The target is a cupin domain-containing protein from Oscillospiraceae.

Target sequence: MTLMCIPVGGDIGVEIHPDTDQCIRVEAGRAIVRMGACKDKLEHCHQLAAGDTVFVPCGTWHNICNVGSSPLKLSSIYVPPHHPRGTIHRTKAEAERAEH

Starting nanobody, numbered sequentially along the chain: QVKLEESGGGLVQAGGSLRLSCAASGSLDSIDLVGWFRQAPGKEREFVADILIKTGNTYYADSVKGRFTIYRDNYKNTVYLQMNSLKPEDTAVYYCNAWSSKKSRAYWGQGTQVTVSS

Computed backbone of the complex, before any changes:
Amino acid sequence: MTLMCIPVGGDIGVEIHPDTDQCIRVEAGRAIVRMGACKDKLEHCHQLAAGDTVFVPCGTWHNICNVGSSPLKLSSIYVPPHHPRGTIHRTKAEAERAEH
Amino acid sequence: QVKLEESGGGLVQAGGSLRLSCAASGSLDSIDLVGWFRQAPGKEREFVADILIKTGNTYYADSVKGRFTIYRDNYKNTVYLQMNSLKPEDTAVYYCNAWSSKKSRAYWGQGTQVTVSS
Repeated sequence: MTLMCIPVGGDIGVEIHPDTDQCIRVEAGRAIVRMGACKDKLEHCHQLAAGDTVFVPCGTWHNICNVGSSPLKLSSIYVPPHHPRGTIHRTKAEAERAEH
Repeated sequence: QVKLEESGGGLVQAGGSLRLSCAASGSLDSIDLVGWFRQAPGKEREFVADILIKTGNTYYADSVKGRFTIYRDNYKNTVYLQMNSLKPEDTAVYYCNAWSSKKSRAYWGQGTQVTVSS
């Protein structure tokens, strides 16, 4: 699990994790997540607030921006791909049952 | 450069309604998100509502859900905040805010005062 604090008006930077899925939870603040197949075209955009979770599949370009008025605090967990892609709010218990 | 101009603030009795407007001008093609924050005296600025320009998706703070509605005018570069069932606790300066992901930059209006009397 990785913890991040993003200053007001900041972002994590556009990145990609080719071999690992990522589950990101907003612990405090307001954010938007942008995702896409191409580094230069992050076409999917979603608003996030504290308590929200987003699942970023491996091989997906993404960025998270602090659009709030206070520091944005994020926690993230990196997960090997299990499938299917696009699963939202997946729990570890559900993933373990699906693998069996 | 992006400029945001708020209007529609004023004095209203509890239970009443106001509509705030945020008119945007300048280089708007990179604006992803427009919304409202508010700040009461002695308190931190807090999120109220926002709208994604491309999709129209809205998001509301819990304290205003069901009472406030954010929307945009399809013919103008204007975002509105309809505020119904106003309470004295809604008294604050309301700020329009816009976010550009391409420029990694927020833009703020000067604010408009909303005062709700009991």

All structures and binding effects described here are computed predictions, and none has been measured.

## Mutant 1: positions 50 and 99

The binder replacements D50->L and W99->N greatly weaken predicted affinity for the target. In the starting nanobody, D50 forms a salt bridge with target R30 and a hydrogen bond with target Q47, while W99 rests against target G9, C65 and V67. Leucine can make neither polar interaction, and asparagine offers far less nonpolar surface than tryptophan. The mutant cannot be placed reliably on the target, and either loss could be responsible. The starting nanobody remains the parent sequence, from which the next mutant is made.

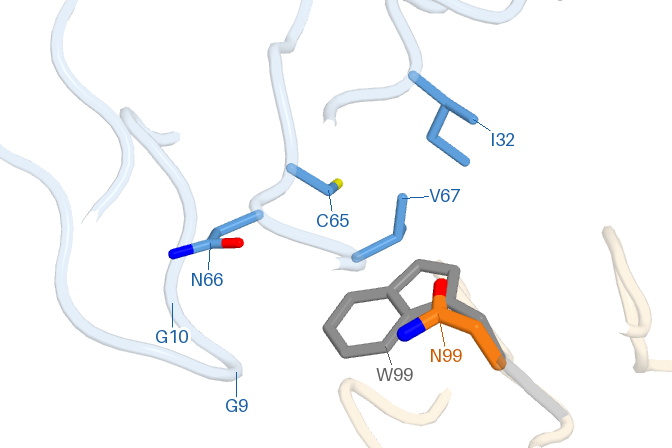
W99->N overlaid on the parent pose near target G9, C65 and V67, with the old side chain gray, the new one orange and target residues blue. The close-ups each come from a single predicted structure, whose polar contacts are dashed; the description keeps to bonds found in a majority of the models.

## Mutant 2: positions 30, 99 and 104

With S30->D, W99->Y and S104->R applied, binding is predicted to be enhanced. Binder S104 only grazes target G9 and D11, whereas the longer, positively charged arginine forms a salt bridge with D11. Tyrosine at 99 keeps the tryptophan's contacts and adds target I32. Elsewhere, binder D32 also meets target I32, and binder S101 gains a hydrogen bond to target R34. Binder position 30 makes no lasting contact in either form. The new salt bridge is a plausible contributor, although no replacement is tested alone. All three enter the parent sequence.

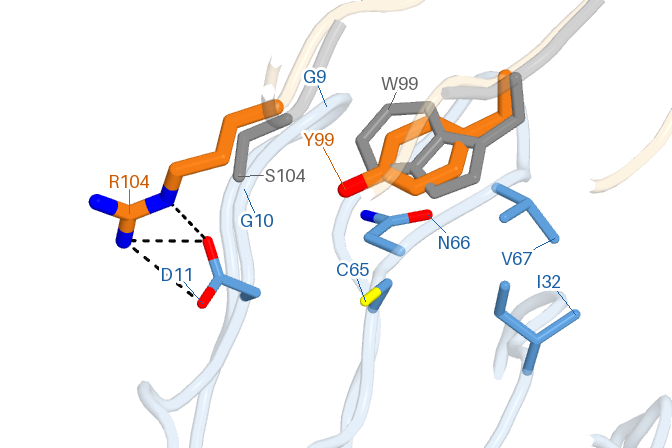
W99->Y and S104->R near target G9, D11, I32, C65 and V67.

## Mutant 3: positions 52 and 59

The model says that L52->F with Y59->E greatly weakens the interface. Binder L52 lies against target C45 and Q47, while binder Y59 covers target R30, Q47 and A49 and hydrogen-bonds to target D52. The mutant docks differently: its phenylalanine meets target R30, I32, Q47 and V67, and its glutamate pairs with target R30 and hydrogen-bonds to target S69. A new salt bridge apparently cannot make up for losing the original arrangement. The parent sequence is kept.

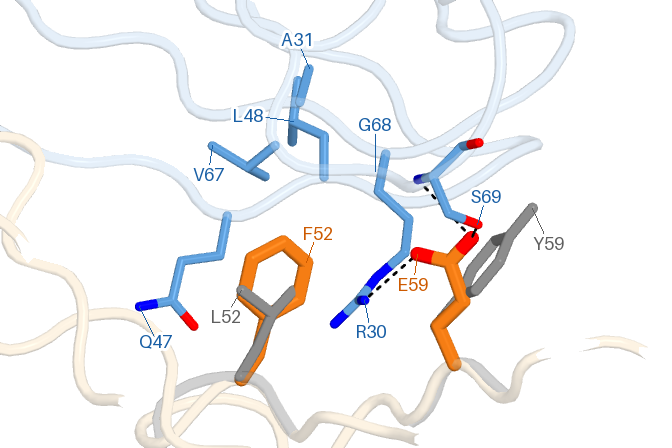
L52->F and Y59->E near target R30, Q47, V67 and S69, with the parent overlaid on the mutant pose.

## Mutant 4: positions 52 and 104

Together, L52->Y and R104->E sharply lower predicted affinity. The tyrosine retains contact with target C45 and adds a hydrogen bond to target R34, but the leucine's contact with target Q47 is lost, as is the packing of binder S101 against R34. Glutamate at 104 puts a negative charge beside target D11, turning a salt bridge into a likely repulsion. Neither replacement is retained.

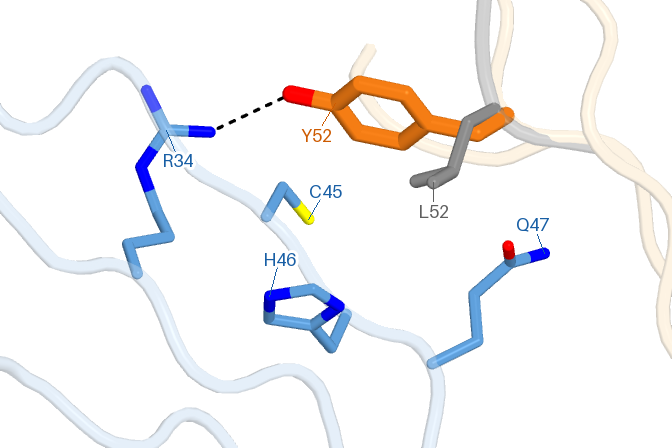
L52->Y near target R34, C45, H46 and Q47.

## Mutant 5: positions 51 and 101

With I51->V and S101->K applied, binding is expected to fall steeply. Binder I51 merely brushes target Q47, but binder S101 sits against target R34 and hydrogen-bonds to it. Lysine would bring a long, positive side chain up to that arginine. Crowding or repulsion is a reasonable inference, though no dependable complex emerges to confirm it. The parent sequence stands.

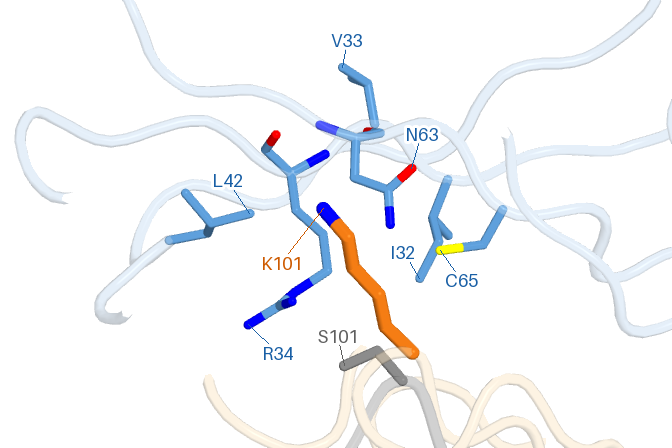
S101->K overlaid on the parent pose near target I32, R34 and C65.

## Mutant 6: positions 52, 59 and 99

According to the model, L52->R, Y59->F and Y99->I severely weaken the interface. Arginine puts a charge where leucine meets target C45 and Q47. Phenylalanine lacks the hydroxyl suited to bonding with target D52, and isoleucine removes the flat ring lying over target G9, I32, C65 and V67. The mutant's placement is uncertain, and these possible costs cannot be separated. All three are discarded.

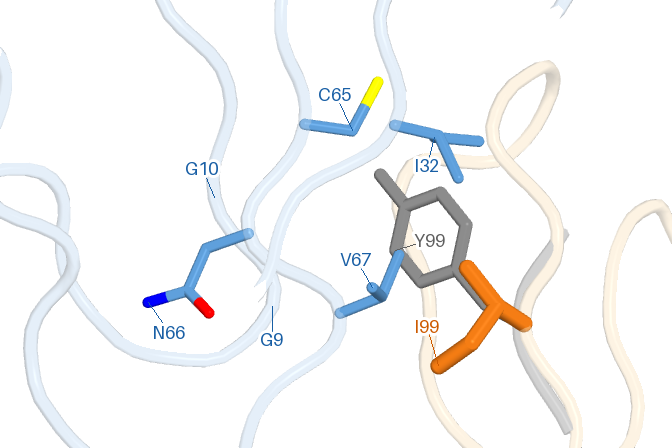
Y99->I overlaid on the parent pose near target G9, I32, C65 and V67.

## Mutant 7: positions 32, 33 and 51

The combination of D32->N, L33->I and I51->Y greatly reduces computed affinity. In the parent sequence, D32 touches target I32 and forms a salt bridge with target R34, which neutral asparagine cannot preserve. Isoleucine reshapes the side chain facing target Q47 and V67, and tyrosine adds bulk at a position with little target contact. No trustworthy binding geometry is found to show which matters most. None is carried forward.

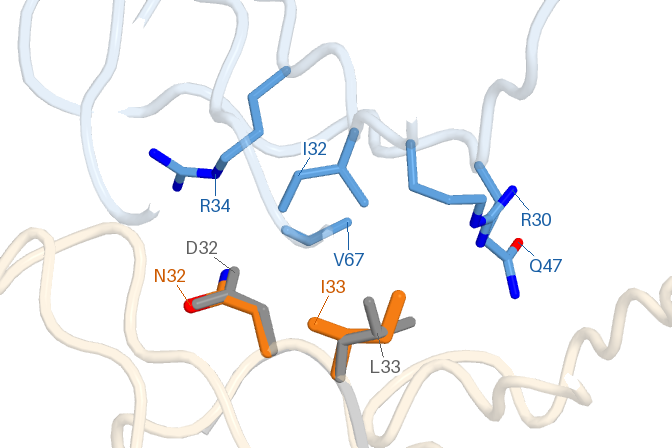
D32->N and L33->I overlaid on the parent pose near target I32, R34, Q47 and V67.

## Mutant 8: positions 31 and 104

With I31->L and R104->K applied, predicted binding is reduced. Binder position 31 has no stable target contact before or after. Lysine keeps the positive charge at 104 but only skims target G9 and D11, without a salt bridge. Binder D32 also loses contact with target I32, and binder R45 loses its backbone hydrogen bond to target S69. Charge alone therefore seems insufficient, and arginine's reach and broad guanidinium group may matter. The parent sequence is unchanged.

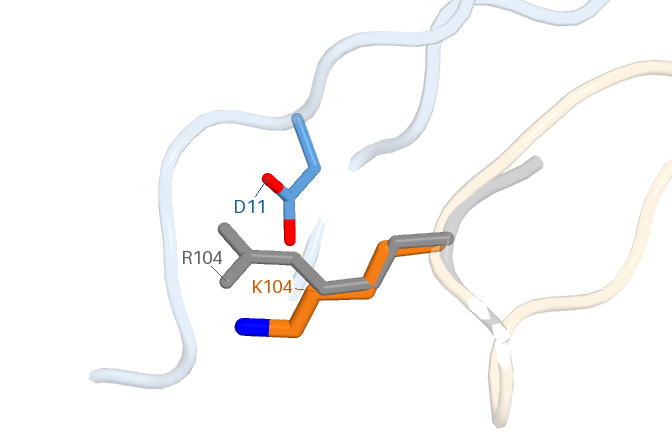
R104->K near target D11.

## Mutant 9: positions 50 and 101

The model finds that D50->F with S101->G leaves a much weaker interface. Phenylalanine cannot reproduce the aspartate's bonds to target R30 and Q47, and glycine has no side chain to offer target R34. The mutant has no well-defined docking, plausibly because two target arginines lose polar partners at once. Both replacements are dropped.

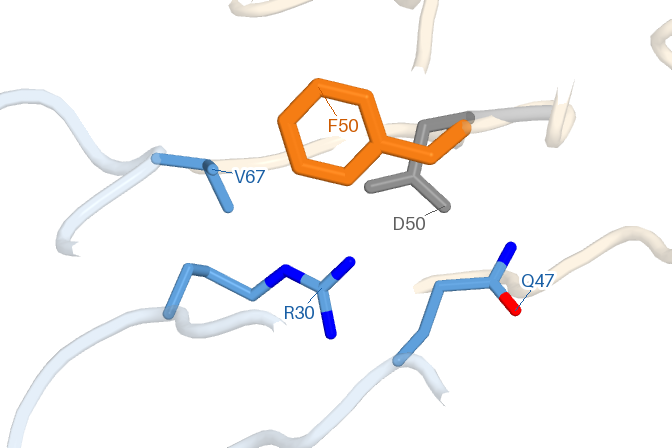
D50->F overlaid on the parent pose near target R30, Q47 and V67.

## Mutant 10: positions 33 and 55

The pair L33->V and T55->S improves predicted affinity. Binder L33 touches target Q47 and V67, whereas the shorter valine keeps only V67. Binder position 55 has no persistent contact in either form, and binder Y99 loses its contact with target I32. These contacts do not explain the gain. Both replacements join the parent sequence.

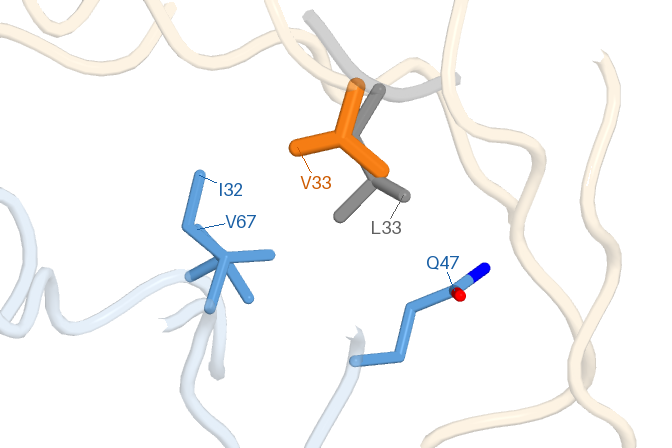
L33->V near target I32, Q47 and V67.

## Mutant 11: positions 32 and 52

With D32->Y and L52->F applied, binding is expected to be far weaker. Tyrosine removes the charge that pairs with target R34, and phenylalanine puts a rigid ring where leucine fits against target C45 and Q47. The new contacts cannot be assigned reliably. Phenylalanine at 52 also appears in mutant 3, which suggests a poor fit without isolating it. The parent sequence is kept.

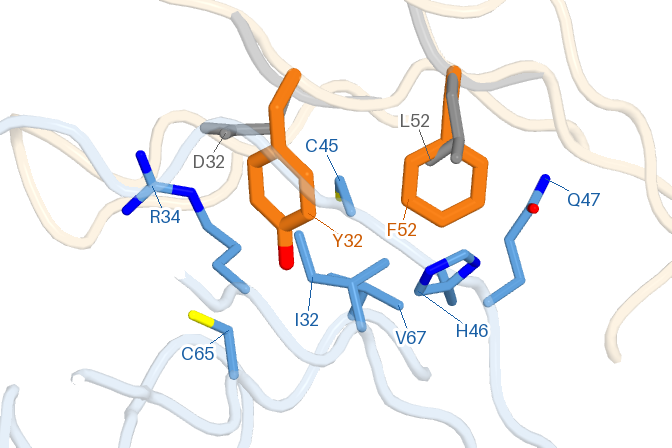
D32->Y and L52->F overlaid on the parent pose near target I32, R34, C45 and Q47.

## Mutant 12: positions 99 and 101

In the model, Y99->V with S101->W greatly weakens the interface. Valine is probably too short to cover target G9, C65 and V67 as tyrosine does, while tryptophan may be too large for the serine's place beside target R34. Both remain inferences because the mutant finds no convincing orientation. Neither replacement is adopted.

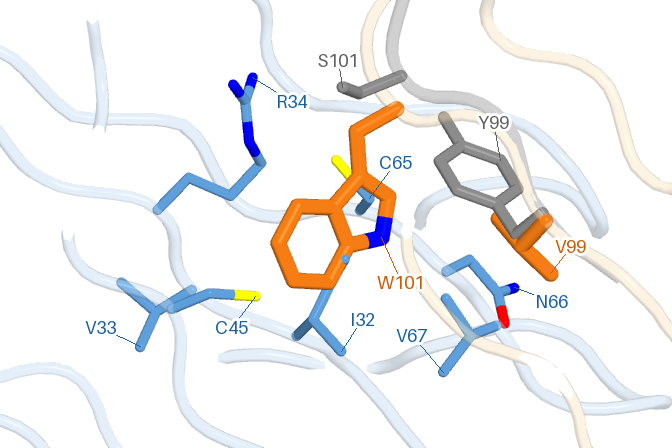
Y99->V and S101->W overlaid on the parent pose near target R34, C65 and V67.

## Mutant 13: positions 32 and 97

Introducing D32->S and N97->R sharply reduces predicted affinity. Serine is small but uncharged, so it too forfeits the salt bridge with target R34. Binder N97 makes only glancing contact with target V67, and a long, charged arginine may be hard to accommodate by that nonpolar side chain. The modelled complex is too uncertain to distinguish these causes. The parent sequence stands.

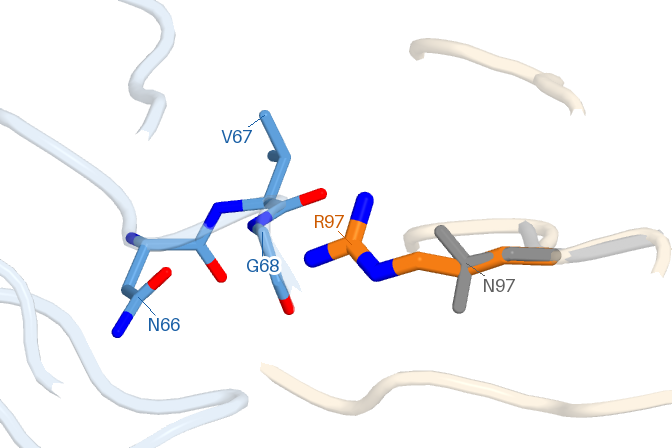
N97->R overlaid on the parent pose near target N66, V67 and G68.

## Mutant 14: positions 32 and 33

With D32->Y and V33->T applied, computed binding is greatly reduced. Threonine resembles valine in shape but brings a hydroxyl to the nonpolar contact with target V67. Tyrosine again removes the acidic partner of target R34, and no clear binding mode results. Every mutant lacking binder D32 so far fares much worse, which points to its charge, although each carries other replacements. Both changes are discarded.

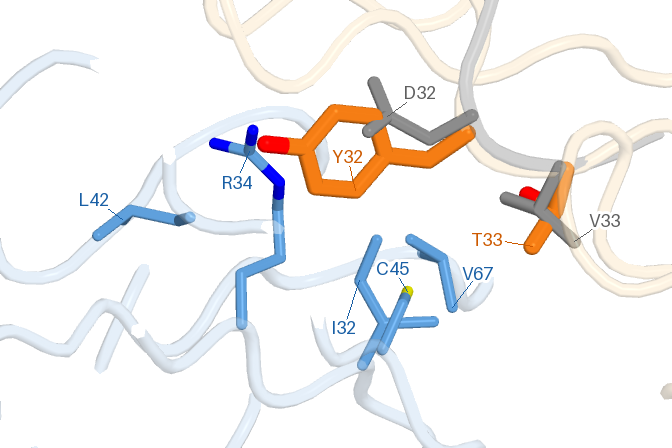
D32->Y and V33->T overlaid on the parent pose near target I32, R34 and V67.

## Mutant 15: positions 52, 99 and 106

The model says that L52->H, Y99->R and A106->V severely weaken the interface. Histidine makes the side chain facing target C45 and Q47 more polar, and arginine brings a charge to the largely nonpolar patch at target G9, C65 and V67. Binder A106 scarcely reaches target G9, and without a dependable structure the valine's effect is unknown. The parent sequence is unchanged.

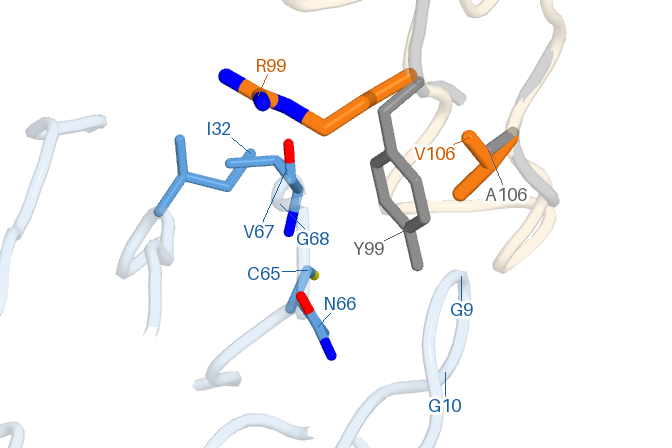
Y99->R and A106->V overlaid on the parent pose near target G9, C65 and V67.

## Mutant 16: positions 100 and 106

Together, S100->D and A106->L improve predicted affinity. Where alanine only brushes target G9, leucine lies against both G9 and V67, while binder Y99 gives up its contact with G9. Binder V33 now reaches target I32, binder L52 reaches target H46, and binder N97 hydrogen-bonds to the backbone of target V67. Fuller nonpolar packing is a likely explanation. Binder position 100 makes no sustained contact in either form, but aspartate could still influence the shape of the CDR3 loop. Both replacements enter the parent sequence.

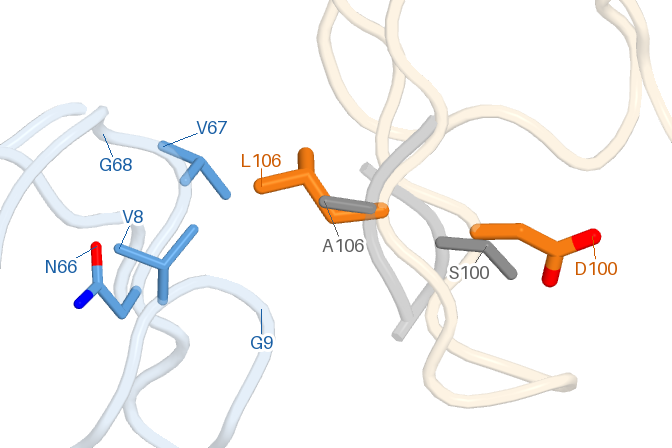
S100->D and A106->L with target V8, G9 and V67, the parent overlaid on the mutant pose.

## Mutant 17: positions 50 and 99

With D50->N and Y99->H applied, binding is predicted to drop steeply. Asparagine could still hydrogen-bond to target Q47 but cannot form a salt bridge with target R30. Histidine offers target C65 and V67 a smaller, more polar ring. Even these fairly conservative changes leave the docking unresolved, suggesting that the charge, the larger ring or both are needed. Neither is retained.

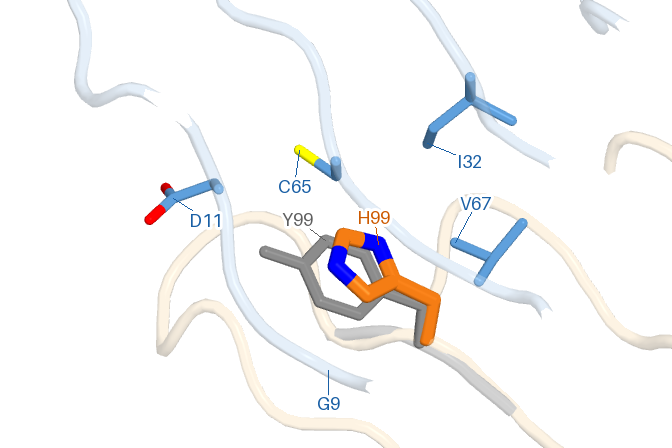
Y99->H overlaid on the parent pose near target G9, C65 and V67.

## Mutant 18: positions 32, 59 and 106

According to the model, D32->Q, Y59->K and L106->F greatly weaken the interface. Glutamine removes the charge facing target R34. Lysine replaces the ring over target R30, Q47 and A49 with a positive group that R30 may repel. Phenylalanine may overfill the leucine's place at target G9 and V67, but no reliable complex is available to judge this. The parent sequence is kept.

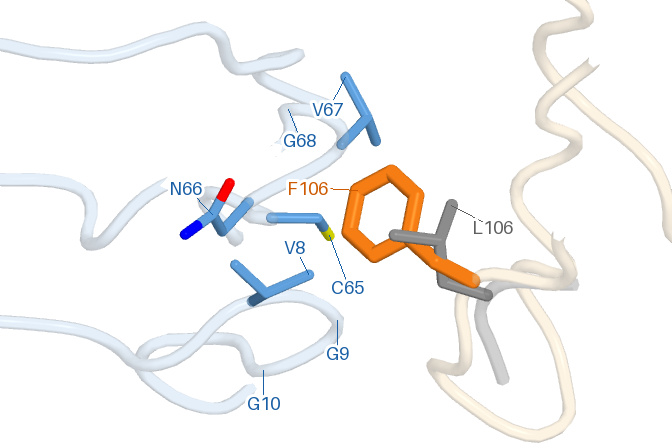
L106->F overlaid on the parent pose near target V8, G9 and V67.

## What the predictions favor

The best design is mutant 16, which is predicted to bind far better than the starting nanobody. It carries S30->D, L33->V, T55->S, W99->Y, S100->D, S104->R and A106->L.

Final sequence: QVKLEESGGGLVQAGGSLRLSCAASGSLDDIDVVGWFRQAPGKEREFVADILIKSGNTYYADSVKGRFTIYRDNYKNTVYLQMNSLKPEDTAVYYCNAYDSKKRRLYWGQGTQVTVSS

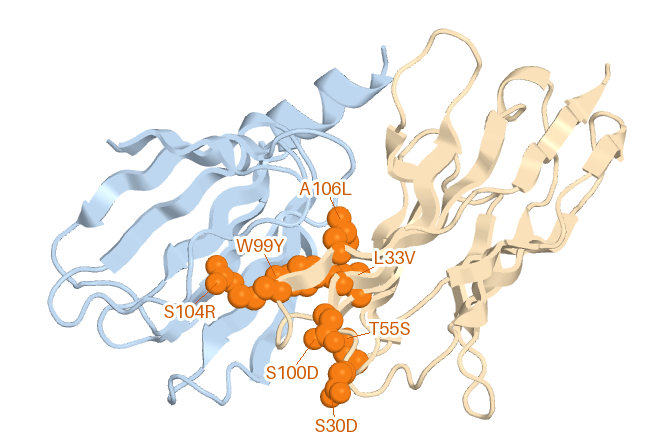
The final complex, with the target pale blue, the binder pale orange and side chains that differ from the start as orange spheres.

Because every mutant combines replacements, preferences at single positions are inferences. The predictions favor matching the target's charges: aspartate at binder 32 for target R34, aspartate at binder 50 for target R30, and arginine at binder 104 for target D11. A small hydrogen-bonding serine suits binder 101, beside target R34.

Around target G9, I32, C65 and V67, they favor nonpolar surface of the appropriate size, supplied by binder V33, Y99 and L106. Binder L52 and the aromatic Y59 cover the target strand from C45 to A49. Hydrogen bonds from binder N57 and N97 add support, as do framework residues F37, R45 and W108 at the target's G68 and S69 loop.

The predictions argue against neutralizing binder D32 or D50, exchanging R104 for glutamate or even lysine, and placing bulky or positive side chains at 101. They also disfavor rings or charges at binder 52, charges at 59, and aliphatic or strongly polar substitutes for the tyrosine at 99.